The site on this YCII-related domain-containing protein poses a mixed chemical problem. Its loops are rich in acidic side chains, while its strands expose aromatic, polar and charged groups side by side. A binder has to cover the nonpolar surface without stranding polar groups that give up their water. Structures and outcomes here are all model predictions, not experimental measurements.

The target sequence is: MYVLFGVKTDDIEEANKWLEELLCERSQGRHNEYVGEYYKFGGFSGETVKLCSGTTEDEEGDYPTDEDHPDWALLVFLDDTAEDSARLKALEARPDRFEKLRANRYEDDERDGS

The starting minibinder, 72 residues in three helices, is: MEEEEKLTFREARKILKFLMRRILKGLSKREKRIALREIEEIFQKRGFSESILRSLVQSVKMEVGDKERKRR

Here is the predicted structure of the unmutated complex.
């Protein structure tokens, strides 16, 4: 499952602090050629939480990181998230700080036979 | 990117990773953005909704674009 939240602040350092406290995890700041600077939680289990700017730049100007939600200054992406994920539940428990914008489930022929 | 059969999410992700790592490498940010939009249109014809495609493309951007540092 893939989940998107909007963050109810425009200060990425404040948002990172909110997430570190909420998730009881330290983030890692990363550089990405497609989205620029962002904060990442997790990294080995498949589930990740990523705090990104809602605006991405190219040589001609700025554009929304997510075209369906252009008005959000900051976005949180949860990738490969189970419906019973503790991180997902933690974010859902703080609607005063994080607003769920999208949840995508998909069918895949991938097997859990590993 | 021919529209023959519907792609699974896993197949689409594998193809997108290849394109972004090998084919789009060396393009400017604007050229990459334009090319990715065209690729999304192709995938939409192969059975993906816009919403799922946004999640897929964003996920792969985050995976492949960190190449210089996922340090450890």

Each candidate is made from the working design, the best so far, and compared with it. Mutations carry forward only when the candidate ranks better. Residues belong to the binder unless marked as the target's.

## Candidate 1: p.Arg54Lys, p.Gly65Ser, p.Lys70Tyr

In helix 3, Arg54 forms salt bridges with target Glu67 and Asp68, and Gly65 makes a backbone-to-backbone hydrogen bond with target Glu33. Lys70, in the tail, has no steady partner. The candidate ranks worse. Lys54 bridges only to target Asp68, Ser65 rests against target Glu33 and Tyr34 without the backbone bond, and Tyr70 stays free. Either loss could contribute.

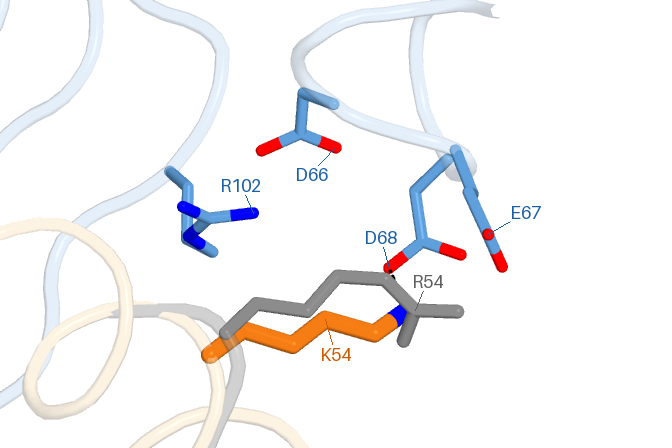
p.Arg54Lys near target Glu67 and Asp68, with the old side chain gray, the new one orange and target residues blue. Here and below, any dashes link polar atoms that lie close in one sampled model; the text follows the consensus of the predictions, so the two can differ.

## Candidate 2: p.Thr8Ser, p.Phe48Ile, p.Lys61Met

Loop residue Thr8 touches target Asp109, while loop residue Phe48 has no regular contact. Lys61, in helix 3, lies against target Tyr34 and bonds through its backbone to target Asn32. Predicted affinity is lower. Met61 keeps those contacts and Ile48 makes none, but Ser8 only grazes its partner, and Arg30, Leu36 and Ser59 lose packing. No single mutation can be blamed.

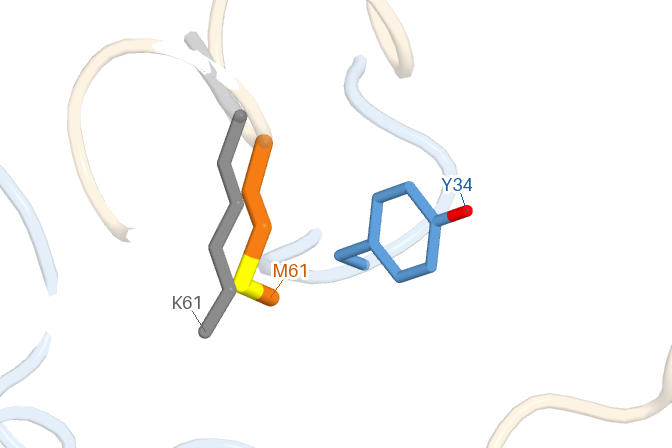
p.Lys61Met beside target Tyr34.

## Candidate 3: p.Glu11Gln

Glu11 in helix 1 makes no lasting target contact. The ranking is about the same. Gln11 is equally unengaged, which probably explains the tolerance, although Thr8 and Arg10 pick up polar contacts nearby.

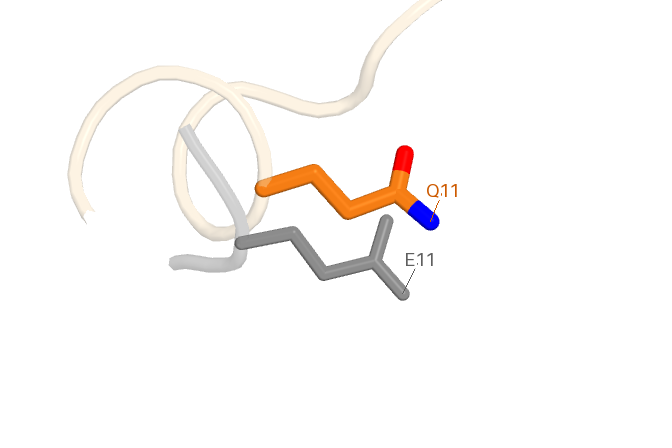
p.Glu11Gln, with no target residue close enough to draw.

## Candidate 4: p.Arg71Met

Arg71 sits in the tail without a stable target partner. Predicted affinity hardly moves. Met71 finds no partner either, so this positive charge seems dispensable despite the acidic target.

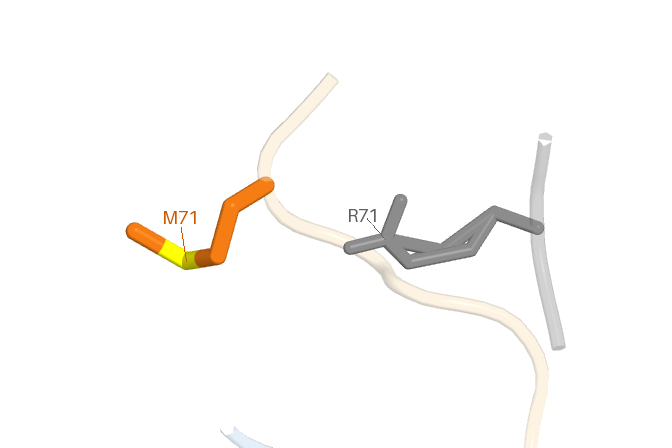
p.Arg71Met, with the old binder overlaid on the new pose and no target residue in range.

## Candidate 5: p.Gly65His

Gly65, whose backbone pairs with that of target Glu33, now changes alone. The candidate comes out behind in the prediction. His65 leans on target Glu33 but lacks the hydrogen bond, and Ser55 loses its bond to target Arg102. A side chain here may obstruct the close approach that glycine allows.

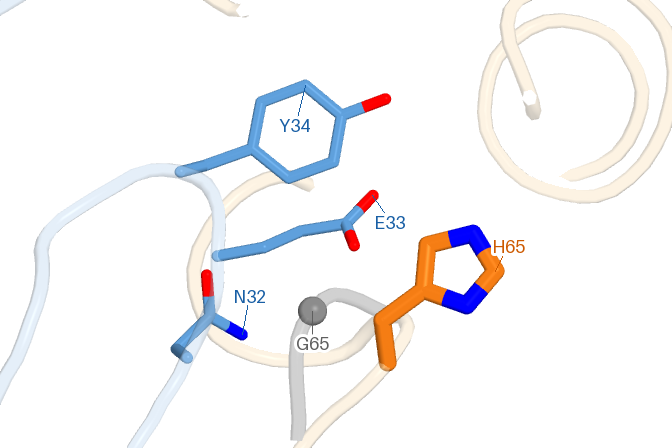
p.Gly65His with target Asn32, Glu33 and Tyr34.

## Candidate 6: p.Asp66Ala

Just past helix 3, Asp66 forms a salt bridge with target Arg30 and hydrogen bonds with target Asn32 and Tyr38. Alanine ranks worse. It only brushes target His31, Asn32 and Glu33, and the neighboring Gly65 backbone bond disappears too. The carboxylate probably anchors this whole stretch.

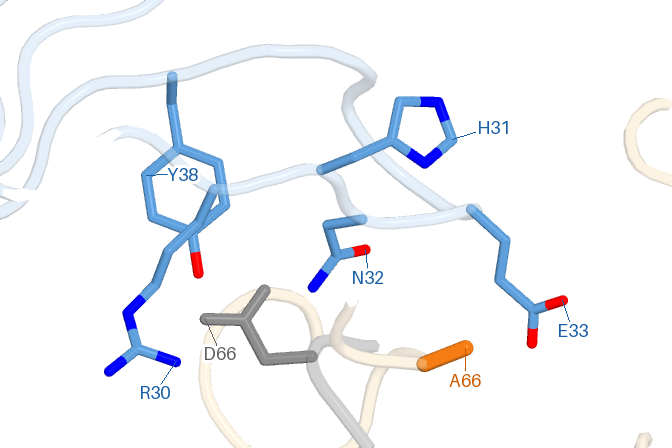
p.Asp66Ala among target Arg30, Asn32 and Tyr38.

## Candidate 7: p.Ser51Thr, p.Met62Glu, p.Lys70Trp

In helix 3, Ser51 hydrogen-bonds to target Asn104, and Met62 occupies a pocket formed by target Val35, Tyr38, Lys50 and Cys52. Lys70 is free. Predicted affinity is lower. Thr51 bonds to target Asn104 through its backbone, and Trp70 skims target Gly29. Glu62 gains a salt bridge with target Lys50 but sits near target Asp79 and gives up most pocket contacts, while Gly65 and Asp66 lose hydrogen bonds. Placing an acid in a largely nonpolar pocket beside another acid is a plausible cost, though it is not isolated here.

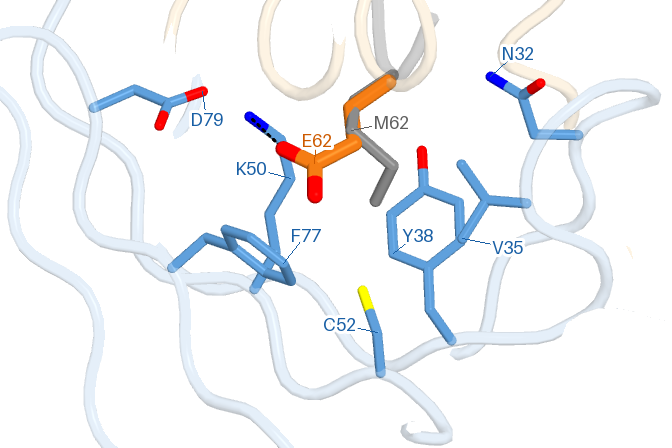
p.Met62Glu with target Val35, Tyr38, Lys50 and Asp79.

## Candidate 8: p.Gly65Tyr

A large aromatic residue replaces the glycine paired with target Glu33. It ranks worse. Tyr65 retains the backbone bond and contacts target Tyr34, but Met20 and Leu36 lose their hold on that ring, and Asp66 loses its bond to target Asn32. Taken with histidine, this suggests that added bulk disturbs the neighborhood even when the backbone bond survives.

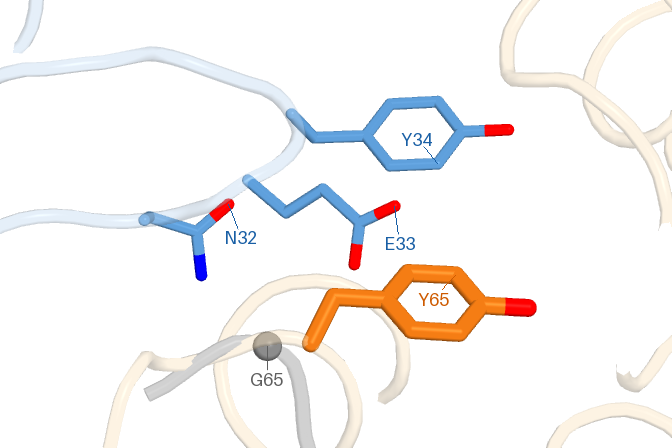
p.Gly65Tyr next to target Asn32, Glu33 and Tyr34.

## Candidate 9: p.Glu68Met

Tail residue Glu68 has no consistent contact with the target. The candidate comes out roughly level in the prediction. Met68 only just reaches target His31, probably burying too little surface to matter.

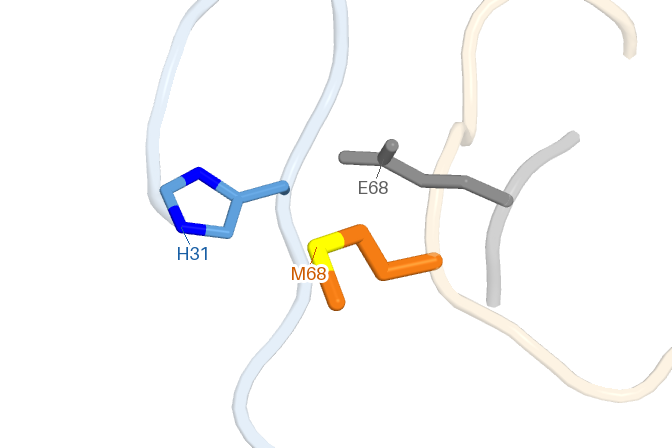
p.Glu68Met near target His31.

## Candidate 10: p.Met62Leu

Met62, nestled among target Val35, Tyr38, Lys50 and Cys52, becomes a branched hydrophobic residue. Predicted affinity is essentially unchanged. Leu62 touches the same pocket walls, though the backbone bond from this position to target Asn32 is gone. A nonpolar side chain of similar size appears to serve equally well.

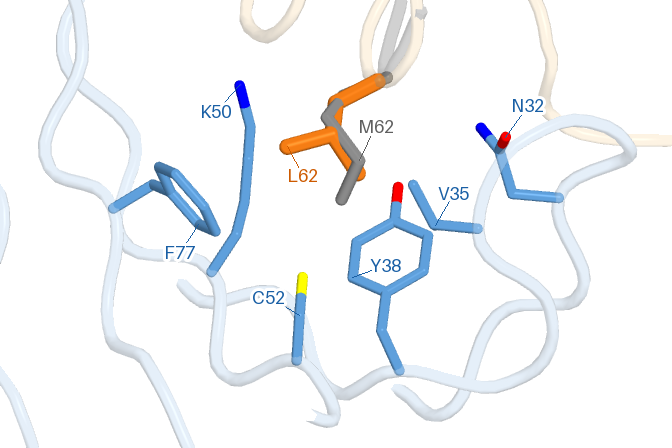
p.Met62Leu amid target Val35, Tyr38, Lys50 and Cys52.

## Candidate 11: p.Ile52Thr

Ile52 in helix 3 rests on target Asn104. Threonine ranks about the same. It makes only glancing contact with target Asn104 and Tyr106, suggesting that isoleucine contributes little here to begin with.

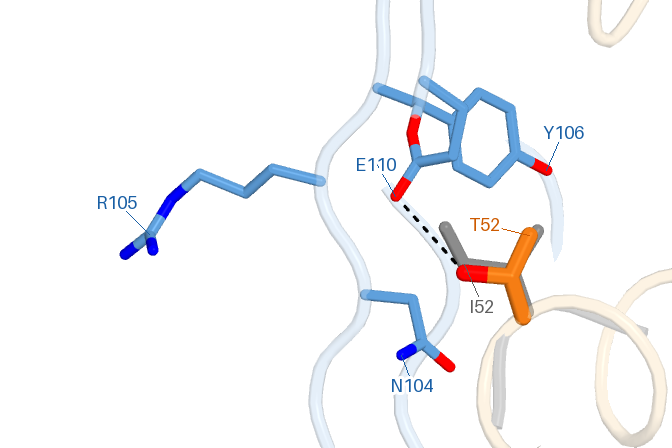
p.Ile52Thr beside target Asn104 and Tyr106.

## Candidate 12: p.Arg33Gln, p.Ser51Ala, p.Ile52Val

Arg33 in helix 2 forms a salt bridge with target Asp58 and lies against target Tyr63. Ser51 and Ile52 both contact target Asn104. This combination comes out behind in the prediction. Ala51 makes a backbone bond to that asparagine, and Val52 scarcely reaches it. Gln33 keeps the tyrosine contact and bonds to target Glu67, but the salt bridge goes, as do backbone bonds from Lys29 and Arg30 to target Glu59. A looser hold on this acidic loop is a likely cause, though the mutations are not separated.

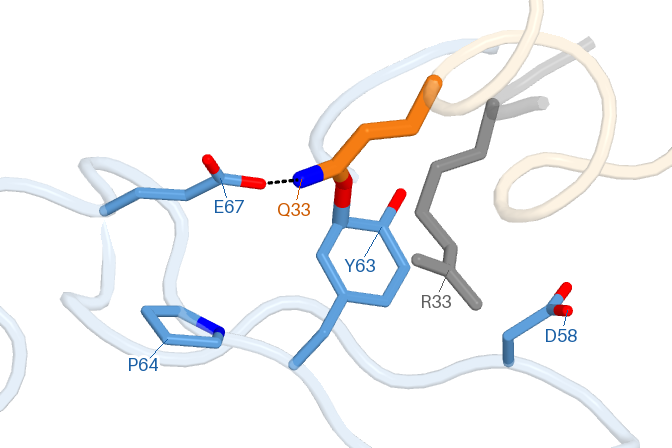
p.Arg33Gln with target Asp58, Tyr63 and Glu67.

## Candidate 13: p.Met62Phe

An aromatic ring replaces Met62 in the pocket of target Val35, Tyr38, Lys50 and Cys52. Predicted affinity is higher. Phe62 trades contact with target Cys52 for target Phe77 and keeps the other walls. A rigid ring probably fits this partly aromatic pocket better than methionine or leucine does. The mutation enters the working design.

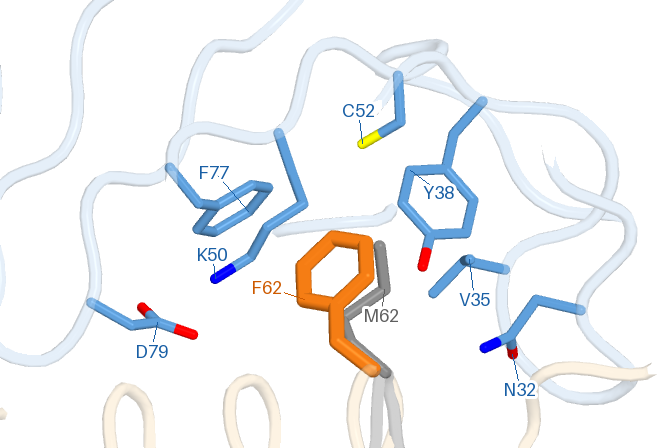
p.Met62Phe among target Val35, Tyr38, Lys50 and Phe77.

## Candidate 14: p.Phe9His

Phe9 in helix 1 sits against target Tyr2 and Tyr106. The candidate ranks better. His9 preserves both ring contacts and adds hydrogen bonds to target Tyr2 and Asp108, while Leu56 also comes to touch target Tyr2. Histidine likely suits this spot because it offers a flat ring along with nitrogens that can pair with hydroxyl and carboxylate groups. It is carried forward with Phe62.

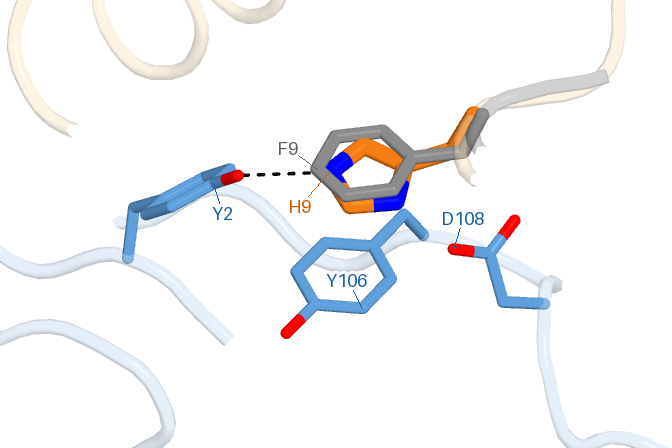
p.Phe9His with target Tyr2, Tyr106 and Asp108.

## Candidate 15: p.Phe48Ile, p.Ile52Leu, p.Leu56Met

Phe48 has no steady partner, Ile52 touches target Asn104, and Leu56, also in helix 3, touches target Tyr2. The trio comes out ahead in the prediction. Leu52 spans target Tyr2, Asn104 and Tyr106, Met56 stays on target Tyr2, and Ile48 remains unengaged. Leucine's broader coverage is an appealing explanation, but the credit belongs to the set. All three join the working design.

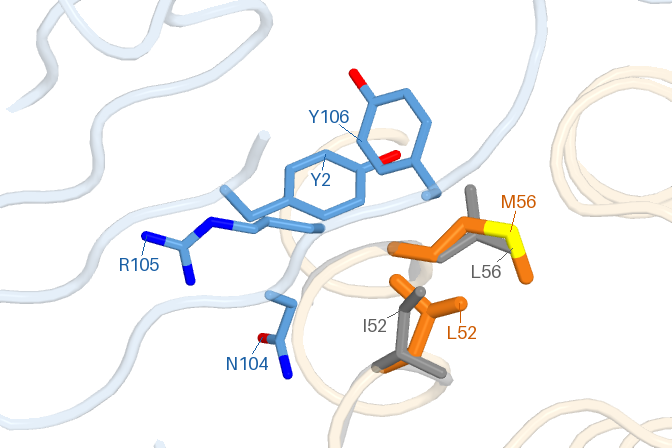
p.Ile52Leu and p.Leu56Met near target Tyr2, Asn104 and Tyr106.

## Candidate 16: p.Arg33Ile

Arg33, still engaged with target Asp58 and Tyr63, now changes alone. Predicted affinity is lower. Ile33 hardly reaches target Asp58, and Lys29 and Arg30 again lose their backbone bonds to target Glu59. The parallel with the glutamine candidate suggests that arginine's length and charge hold the acidic loop against helix 2.

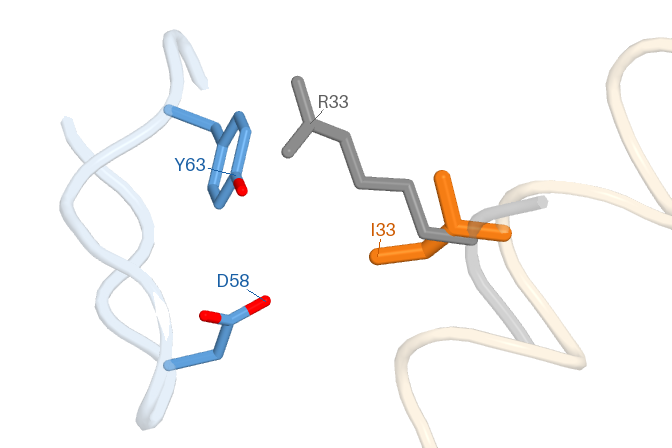
p.Arg33Ile beside target Asp58 and Tyr63.

## Candidate 17: p.Glu11Tyr, p.Phe62Trp, p.Gly65Gln

Glu11 is unengaged, Phe62 fills the pocket by target Tyr38 and Phe77, and Gly65 pairs with target Glu33. The candidate ranks far worse. Tyr11 finds no partner, Trp62 adds target Cys52 to the pocket contacts, and Gln65 bonds to target Asn32 and Glu33. Farther away, His9 and Arg10 lose contacts with target Asp108. Extra bulk at positions 62 and 65 may shift the binder, but the contacts do not fully explain so large a drop.

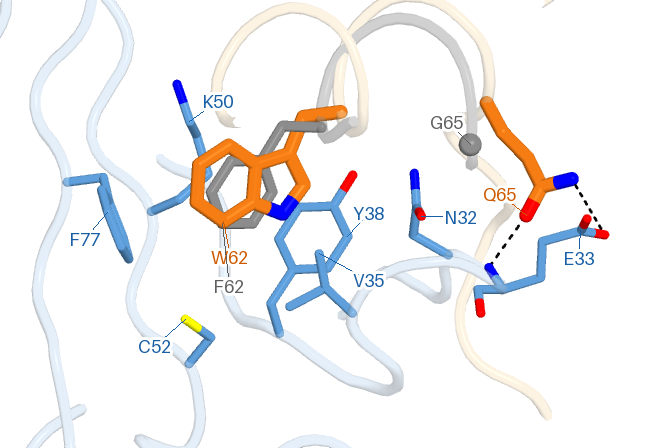
p.Phe62Trp and p.Gly65Gln with target Asn32, Glu33, Tyr38 and Phe77.

## Candidate 18: p.Glu11Gln, p.Leu24Met, p.Arg37Lys

Leu24 in helix 1 grazes target Tyr34, while Glu11 and helix 2's Arg37 have no steady contact in the working design. The ranking stays about level. Gln11 and Met24 behave like their predecessors, and Lys37 forms a salt bridge with target Glu67. That ion pair may barely repay the cost of displacing water. These mutations are not kept.

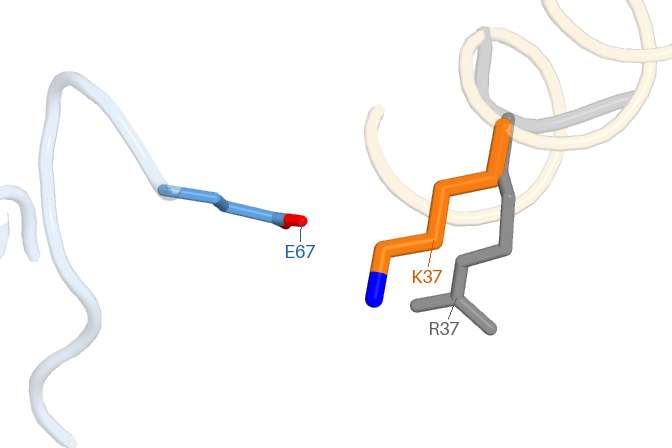
p.Arg37Lys near target Glu67.

## The resulting design

Candidate 15 is the best overall. It carries p.Phe9His, p.Phe48Ile, p.Ile52Leu, p.Leu56Met and p.Met62Phe, ranks far better than the start, and has a confidently predicted interface.

Its sequence is: MEEEEKLTHREARKILKFLMRRILKGLSKREKRIALREIEEIFQKRGISESLLRSMVQSVKFEVGDKERKRR

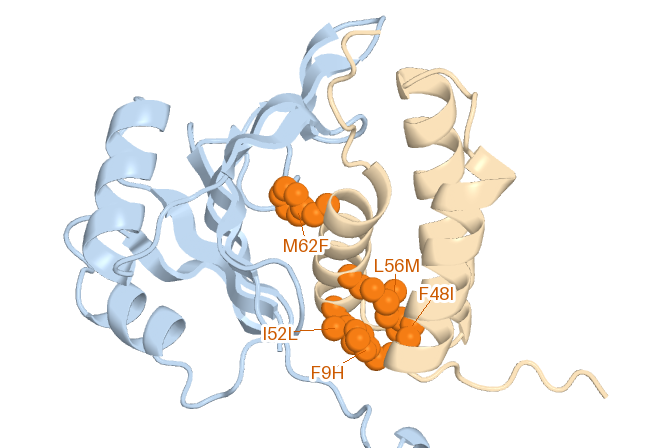
The final complex, with the target pale blue, the binder pale orange and side chains that differ from the start as orange spheres.

The predictions favor a helix 3 that lies across the target's strands with a hydrophobic residue at position 62, where phenylalanine does best of those tried. Around target Tyr2 and Tyr106, they favor histidine at position 9, a ring that also hydrogen-bonds, and Leu52 and Met56 as a set with Ile48. Serines 51, 55 and 59 supply hydrogen bonds to the strands, though none is tested alone.

Charge appears most useful where it also supports neighboring backbone bonds: Arg33 against target Asp58, and Asp66 against target Arg30. Position 65 is best left as glycine. The predictions argue against removing either charged anchor or adding bulk at 65 and, less certainly, against glutamate or tryptophan at 62. Single mutations at the peripheral positions 11, 68 and 71 make little predicted difference.